Scientist: This site, on a eukaryotic tubulin/FtsZ GTPase domain, mixes greasy strand and helix surfaces with charged side chains and exposed backbone. How can a 90-residue minibinder cover the first while satisfying the rest?

The target is: MTQSVVVQVGQCGNQVGCRFWDLALREHAAVNKKGIYDEALSSFFRNVDTRSGGDGPDIYKGKICSLKARALLIDMEEGVVNEILQGPLRDVFDSKQLITDVSGSGNNWAVGHKLYGYQYRENIVEKLRKTAEHCDCLQCFFIIHSMGGGTGSGLGTFVLNLLEDEFPEVYRFVTAVYPSGEDDVITSPYNSVLAMKELNEHADCVLPIENEVRNNILFLSISLLLDCT

The starting binder is: DRRRRLDFDDDVFHQFFAFYSILFRLFNDPWFKDFLPPSFVRKLSFDDFLPAFASRMLKSAKRKGRSPSSIKRFKKSFEDFKEYFEARRQ

Colleague: Initially, the binder's second and fourth helices supply most contacts. Every structure and binding effect here, however believable, is computed rather than measured.

Scientist: Does L26I/R42Q/R56E help or hurt?

Colleague: It is predicted to help, and becomes the running best. In the fourth helix, Glu56 trades arginine's backbone hydrogen bonds to target Ala203 and Asp204 for packing on Cys205. Second-helix Ile26 keeps leucine's contacts, while loop residue 42 remains marginal. The pose shifts, and no single mutation can take credit.

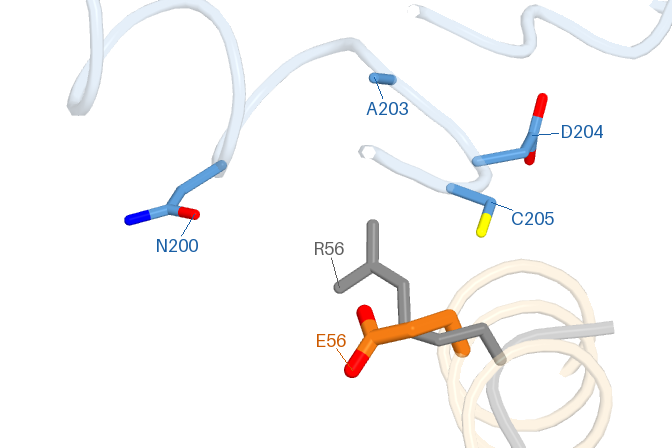
R56E near target Ala203, Asp204 and Cys205, with the old side chain gray, the new orange and target residues blue. The close-ups each come from a single predicted structure, whose polar contacts are dashed; the text goes by what most predictions agree on, which may be fewer bonds.

Scientist: Is the effect of Q15S/I22F/L23H on affinity positive, negative or null?

Colleague: Strongly negative in the prediction, with no reliable pose. In the second helix, Gln15 hydrogen-bonds to target Thr2 and Ser4, Ile22 rests against Phe20, Leu23 and Ala24, and the binder's own Leu23 meets Thr175. Shorter reach, extra bulk or buried polarity could each be responsible.

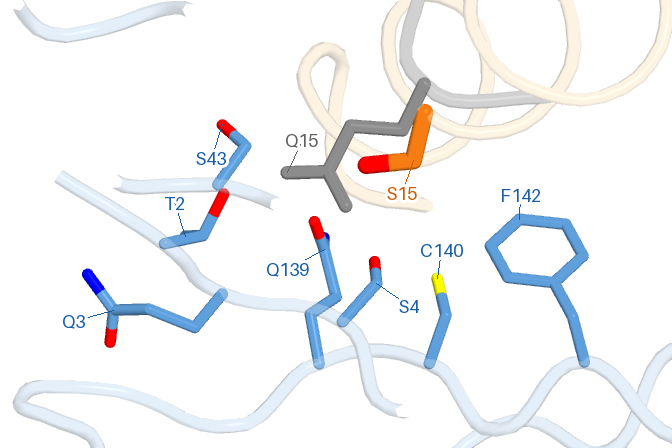
Q15S near target Thr2, Ser4 and Ser43.

Scientist: Would F17W/F27W/P37I mature affinity?

Colleague: No, predicted affinity erodes sharply, and the placement becomes uncertain. Second-helix Phe27 fits against target Val16, Thr175 and Ile209, where tryptophan may be too large. However, loop Pro37 touches target Ser180, and Phe17, though without steady target contact, could matter to the fold.

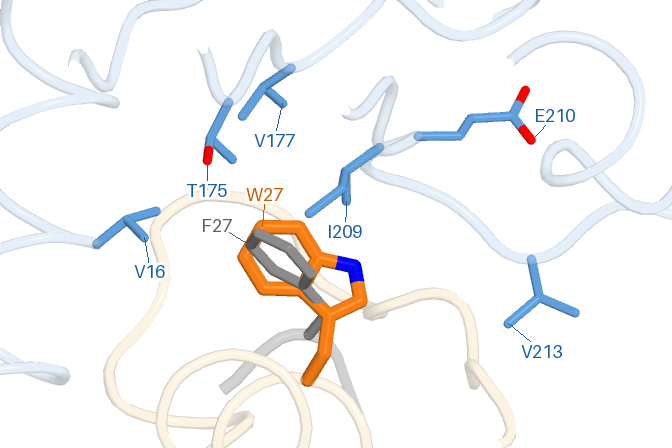
F27W near target Val16, Thr175 and Ile209.

Scientist: Is Q42W a downgrade from the running best?

Colleague: No, it is modelled as a lateral move, so Gln42 stays. Glutamine grazes target Glu210, whereas tryptophan lies against Ile209. The pose shifts and binder Ile26 loses target Leu23, perhaps cancelling the gain.

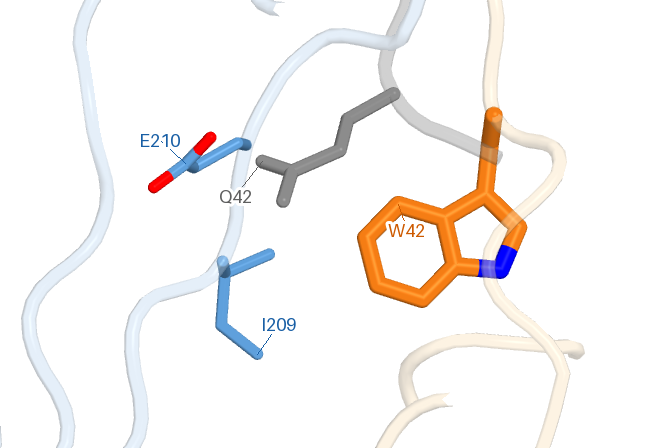
Q42W near target Ile209 and Glu210, with the old binder laid onto the new pose.

Scientist: Does F16M/K64R help or hurt?

Colleague: The prediction says it helps, and both mutations carry forward. Second-helix residue 16 leaves target Phe173 and only brushes Phe142. Fourth-helix Arg64 keeps lysine's salt bridge to target Asp204 and its unfavorable proximity to Arg172, but drops the hydrogen bond to Pro168's backbone. Other contacts disappear as the pose shifts, so the contacts don't explain the improvement.

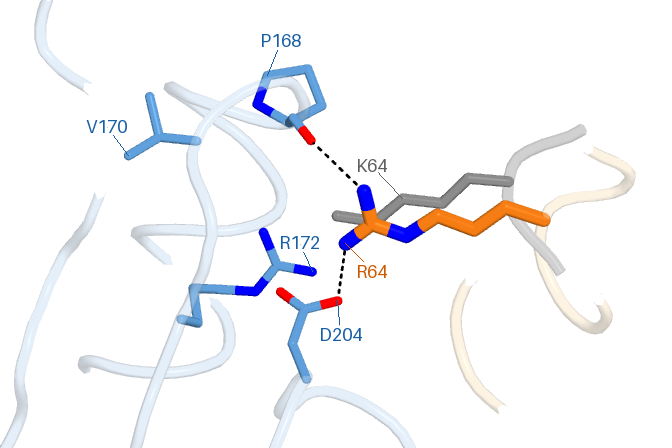
K64R near target Pro168, Arg172 and Asp204.

Scientist: Is F19L/F27S positive, negative or null for affinity?

Colleague: Heavily negative, as computed, leaving no dependable pose. Second-helix Phe19 sits among target Val6, Phe20, Phe44, Phe142 and Ile144. Shrinking it while replacing Phe27 with a small polar residue probably underfills both hydrophobic patches.

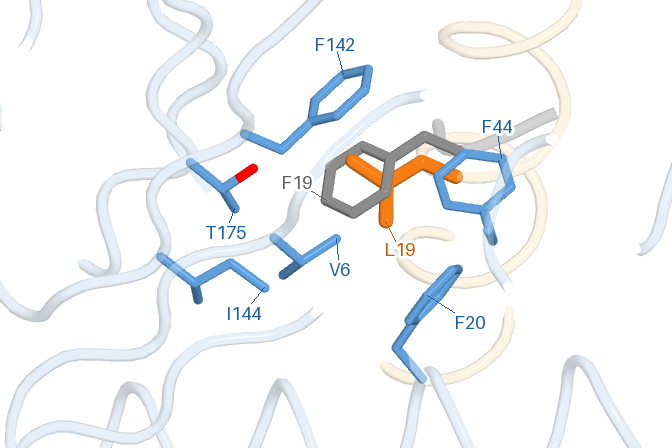
F19L among target Val6, Phe20, Phe44, Phe142 and Ile144.

Scientist: Would F19M/D34R count as affinity-maturing?

Colleague: No, expected affinity erodes. Met19 reaches the same target residues as phenylalanine, though a flexible chain may fill that aromatic pocket less well. Third-helix residue 34 has no steady target contact either way, but its charge reversal could contribute.

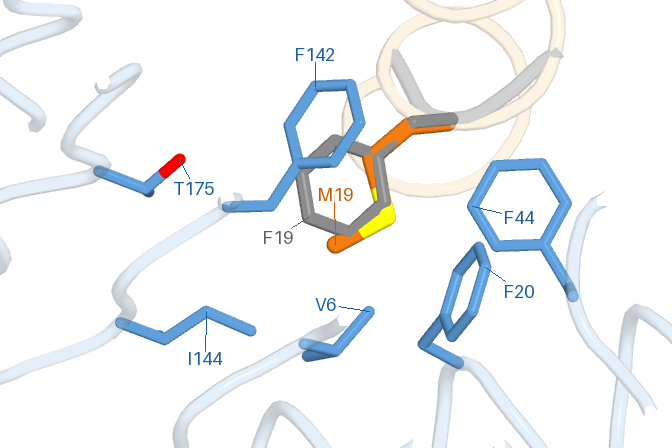
F19M among target Val6, Phe20, Phe44, Phe142 and Ile144.

Scientist: Should we consider S21R/L36F a downgrade?

Colleague: No, it is a predicted upgrade and the new running best. Neither original residue contacts the target steadily. Now second-helix Arg21 forms a salt bridge with target Glu27, and loop Phe36 lies against Val177 and Asn211. Binder Arg63 also gains a hydrogen bond to target Ala203's backbone. Either mutation, or both, could explain the gain.

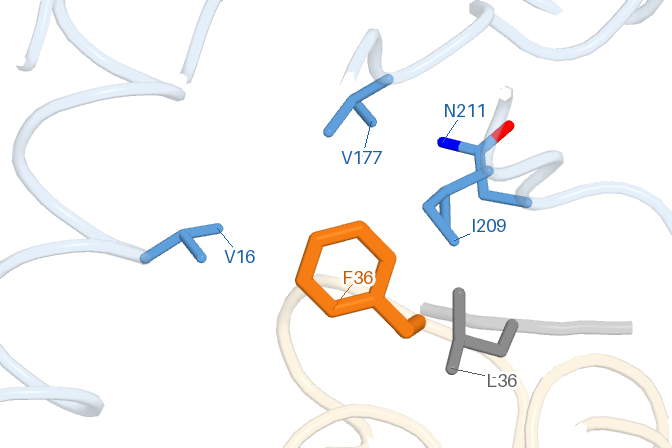
L36F near target Val177 and Asn211, with the old binder laid onto the new pose.

Scientist: Does K43F/F53L help or hurt?

Colleague: It hurts badly in the model. Fourth-helix Phe53 covers target Phe173 and Cys205, while leucine scarcely reaches Cys205. Loop residue 43 loses its faint touch on target Asn216. The pose shifts, and binder Phe24, Ile26 and Phe36 lose contacts. The missing ring at 53 is a plausible cause, though it isn't isolated.

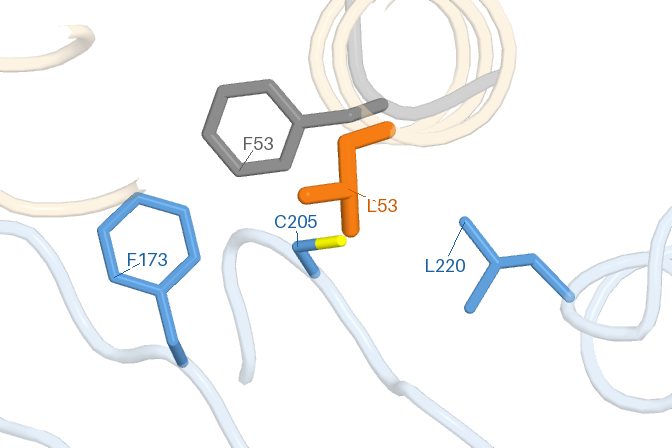
F53L near target Phe173 and Cys205.

Scientist: Is A18L/E56L's effect on affinity positive, negative or null?

Colleague: Negative, by prediction. Second-helix Leu18 meets target Phe44 just as alanine does, and Leu56 keeps Cys205 but loses glutamate's contact with Ile222. Binder Val12 and Gln15 actually gain contacts, so the reason is unclear.

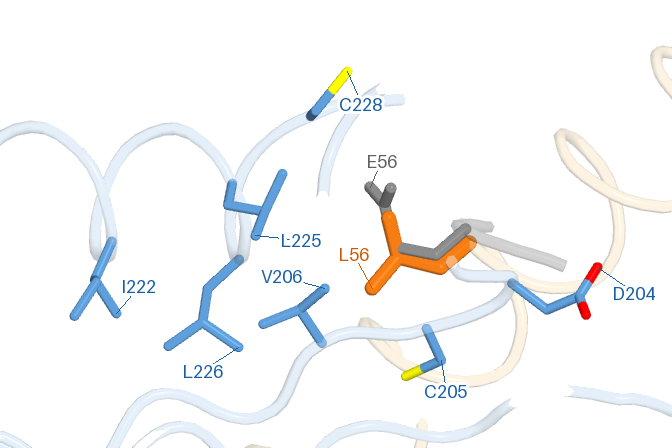
E56L near target Cys205 and Ile222.

Scientist: Would F49Y/S60Y mature affinity?

Colleague: No, modelled affinity falls steeply. In the fourth helix, Phe49 rests on target Leu207 and Phe219, whereas tyrosine holds no steady contact. Tyr60 reaches target Leu226 and Cys228 but gives up serine's hydrogen bond to Asp204. The pose shifts, and binder Phe53 and Arg63 lose contacts. A hydroxyl on a greasy patch or bulk at a polar one may displace this helix.

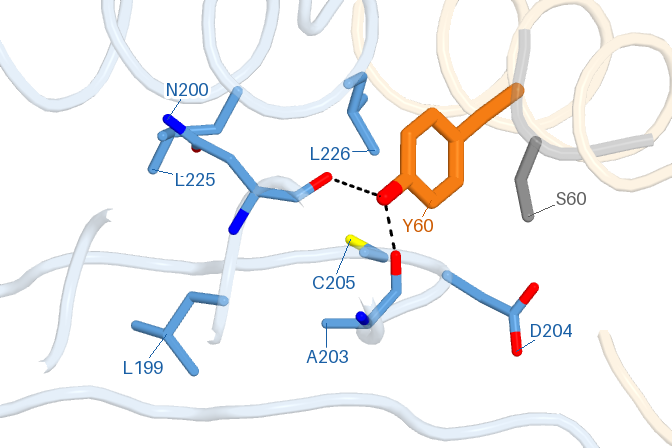
S60Y near target Asp204 and Leu226.

Scientist: Is the F19L/S60D variant a downgrade from the running best?

Colleague: Yes, a large predicted downgrade, without a credible pose. Leu19 again removes the pocket's ring, and Asp60 would put negative charge beside target Asp204, serine's hydrogen-bond partner. Both Leu19 variants lose the pose, but each carries another suspect mutation.

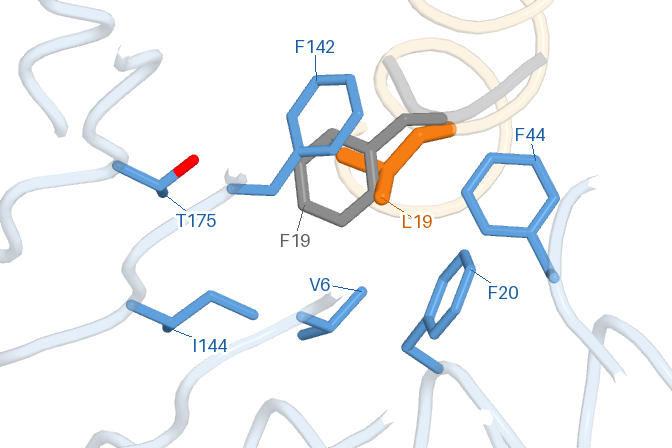
F19L among target Val6, Phe20, Phe44, Phe142 and Ile144.

Scientist: Does F8Y/F40D/R63M help or hurt?

Colleague: It is expected to hurt, and the pose shifts. Loop residue 8 goes from skimming target Tyr171 to packing on Gln139, with a backbone hydrogen bond. However, loop Asp40 abandons phenylalanine's contacts along target Ile209 to Glu212, an acidic stretch likely to repel it. Fourth-helix Met63 loses arginine's hydrogen bond to target Ala203. These losses seem to outweigh the gain.

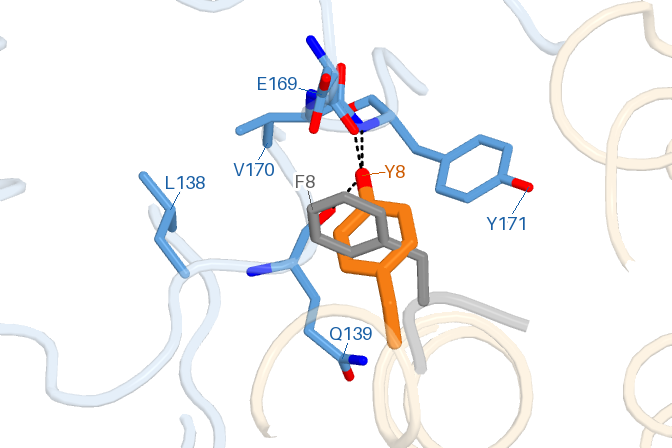
F8Y near target Gln139 and Tyr171.

Scientist: Is D1R/L44G positive, negative or null for affinity?

Colleague: The computed effect is negative. Terminal Arg1 just reaches target Glu169, where aspartate has no steady contact. Gly44 removes leucine's packing on target Ile209 and may loosen its loop, while binder Phe27 loses target Thr175.

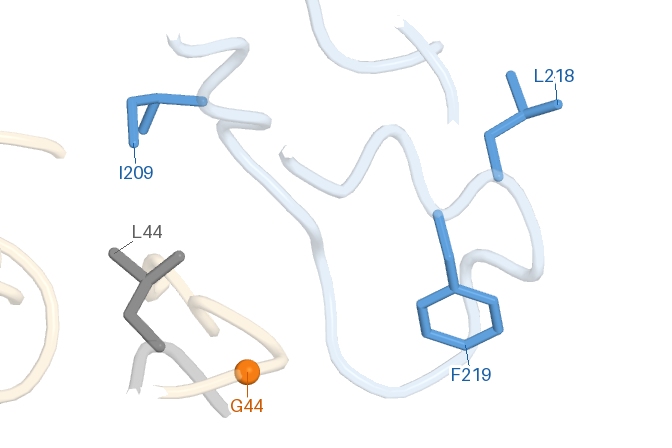
L44G near target Ile209.

Scientist: Would A52F be an affinity-maturing mutation?

Colleague: Yes, it matures predicted affinity and is kept. Fourth-helix Ala52 only grazes target Phe219 and Ser223, whereas phenylalanine packs on Cys205, which binder Phe49 now also reaches. This mutation stands alone, so it earns the credit, probably by extending the aromatic cover over that strand.

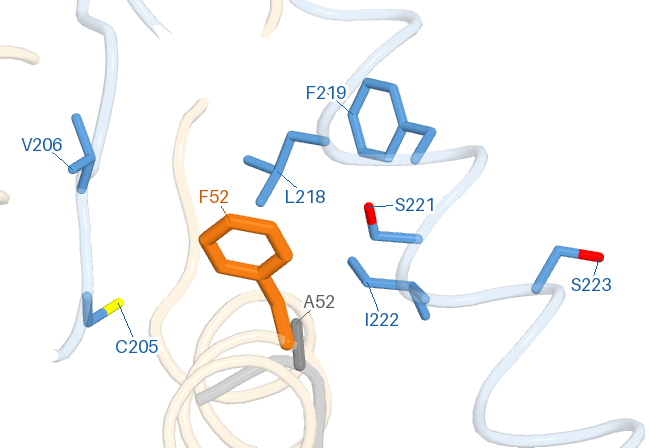
A52F near target Cys205, Phe219 and Ser223.

Scientist: Which design is best overall?

Colleague: The one carrying F16M/S21R/L26I/L36F/R42Q/A52F/R56E/K64R. It has a confidently modelled interface and is predicted to bind far better than the start.

Its sequence is: DRRRRLDFDDDVFHQMFAFYRILFRIFNDPWFKDFFPPSFVQKLSFDDFLPFFASEMLKSAKRRGRSPSSIKRFKKSFEDFKEYFEARRQ

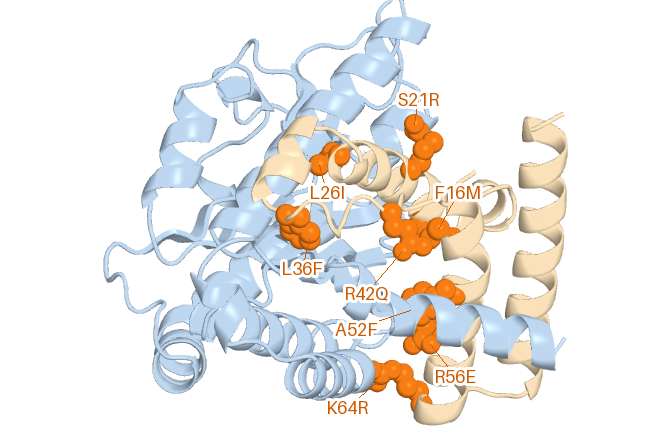
The whole final complex, with the target pale blue, the binder pale orange and side chains that differ from the start as orange spheres.

Scientist: What does this target want from a binder?

Colleague: The predictions favor a hydrophobic core rich in phenylalanine. Binder Phe19 occupies the pocket around target Phe20, Phe44 and Phe142. Binder Phe27, Phe36 and Phe40 cover the surface around target Val177 and Ile209, while Phe49, Phe52 and Phe53 gather over target Cys205, reaching Leu207 and Phe173.

At the rim, they favor matched polar partners: binder Gln15 for target Thr2 and Ser4, Arg21 and Arg25 for target Glu27, a small hydrogen-bond donor at 60 for target Asp204, and Arg63 for the backbone around target Ala203.

They disfavor shrinking the core rings or binder Leu44, tryptophan at 27, tyrosine at 49 or 60, and acids at 40 or 60. Most of those lessons come from combined mutations, so they remain inferences. Extra bulk alone is no guarantee either: it is predicted to pay at 52, beside the aromatic cluster, but not at loop position 42.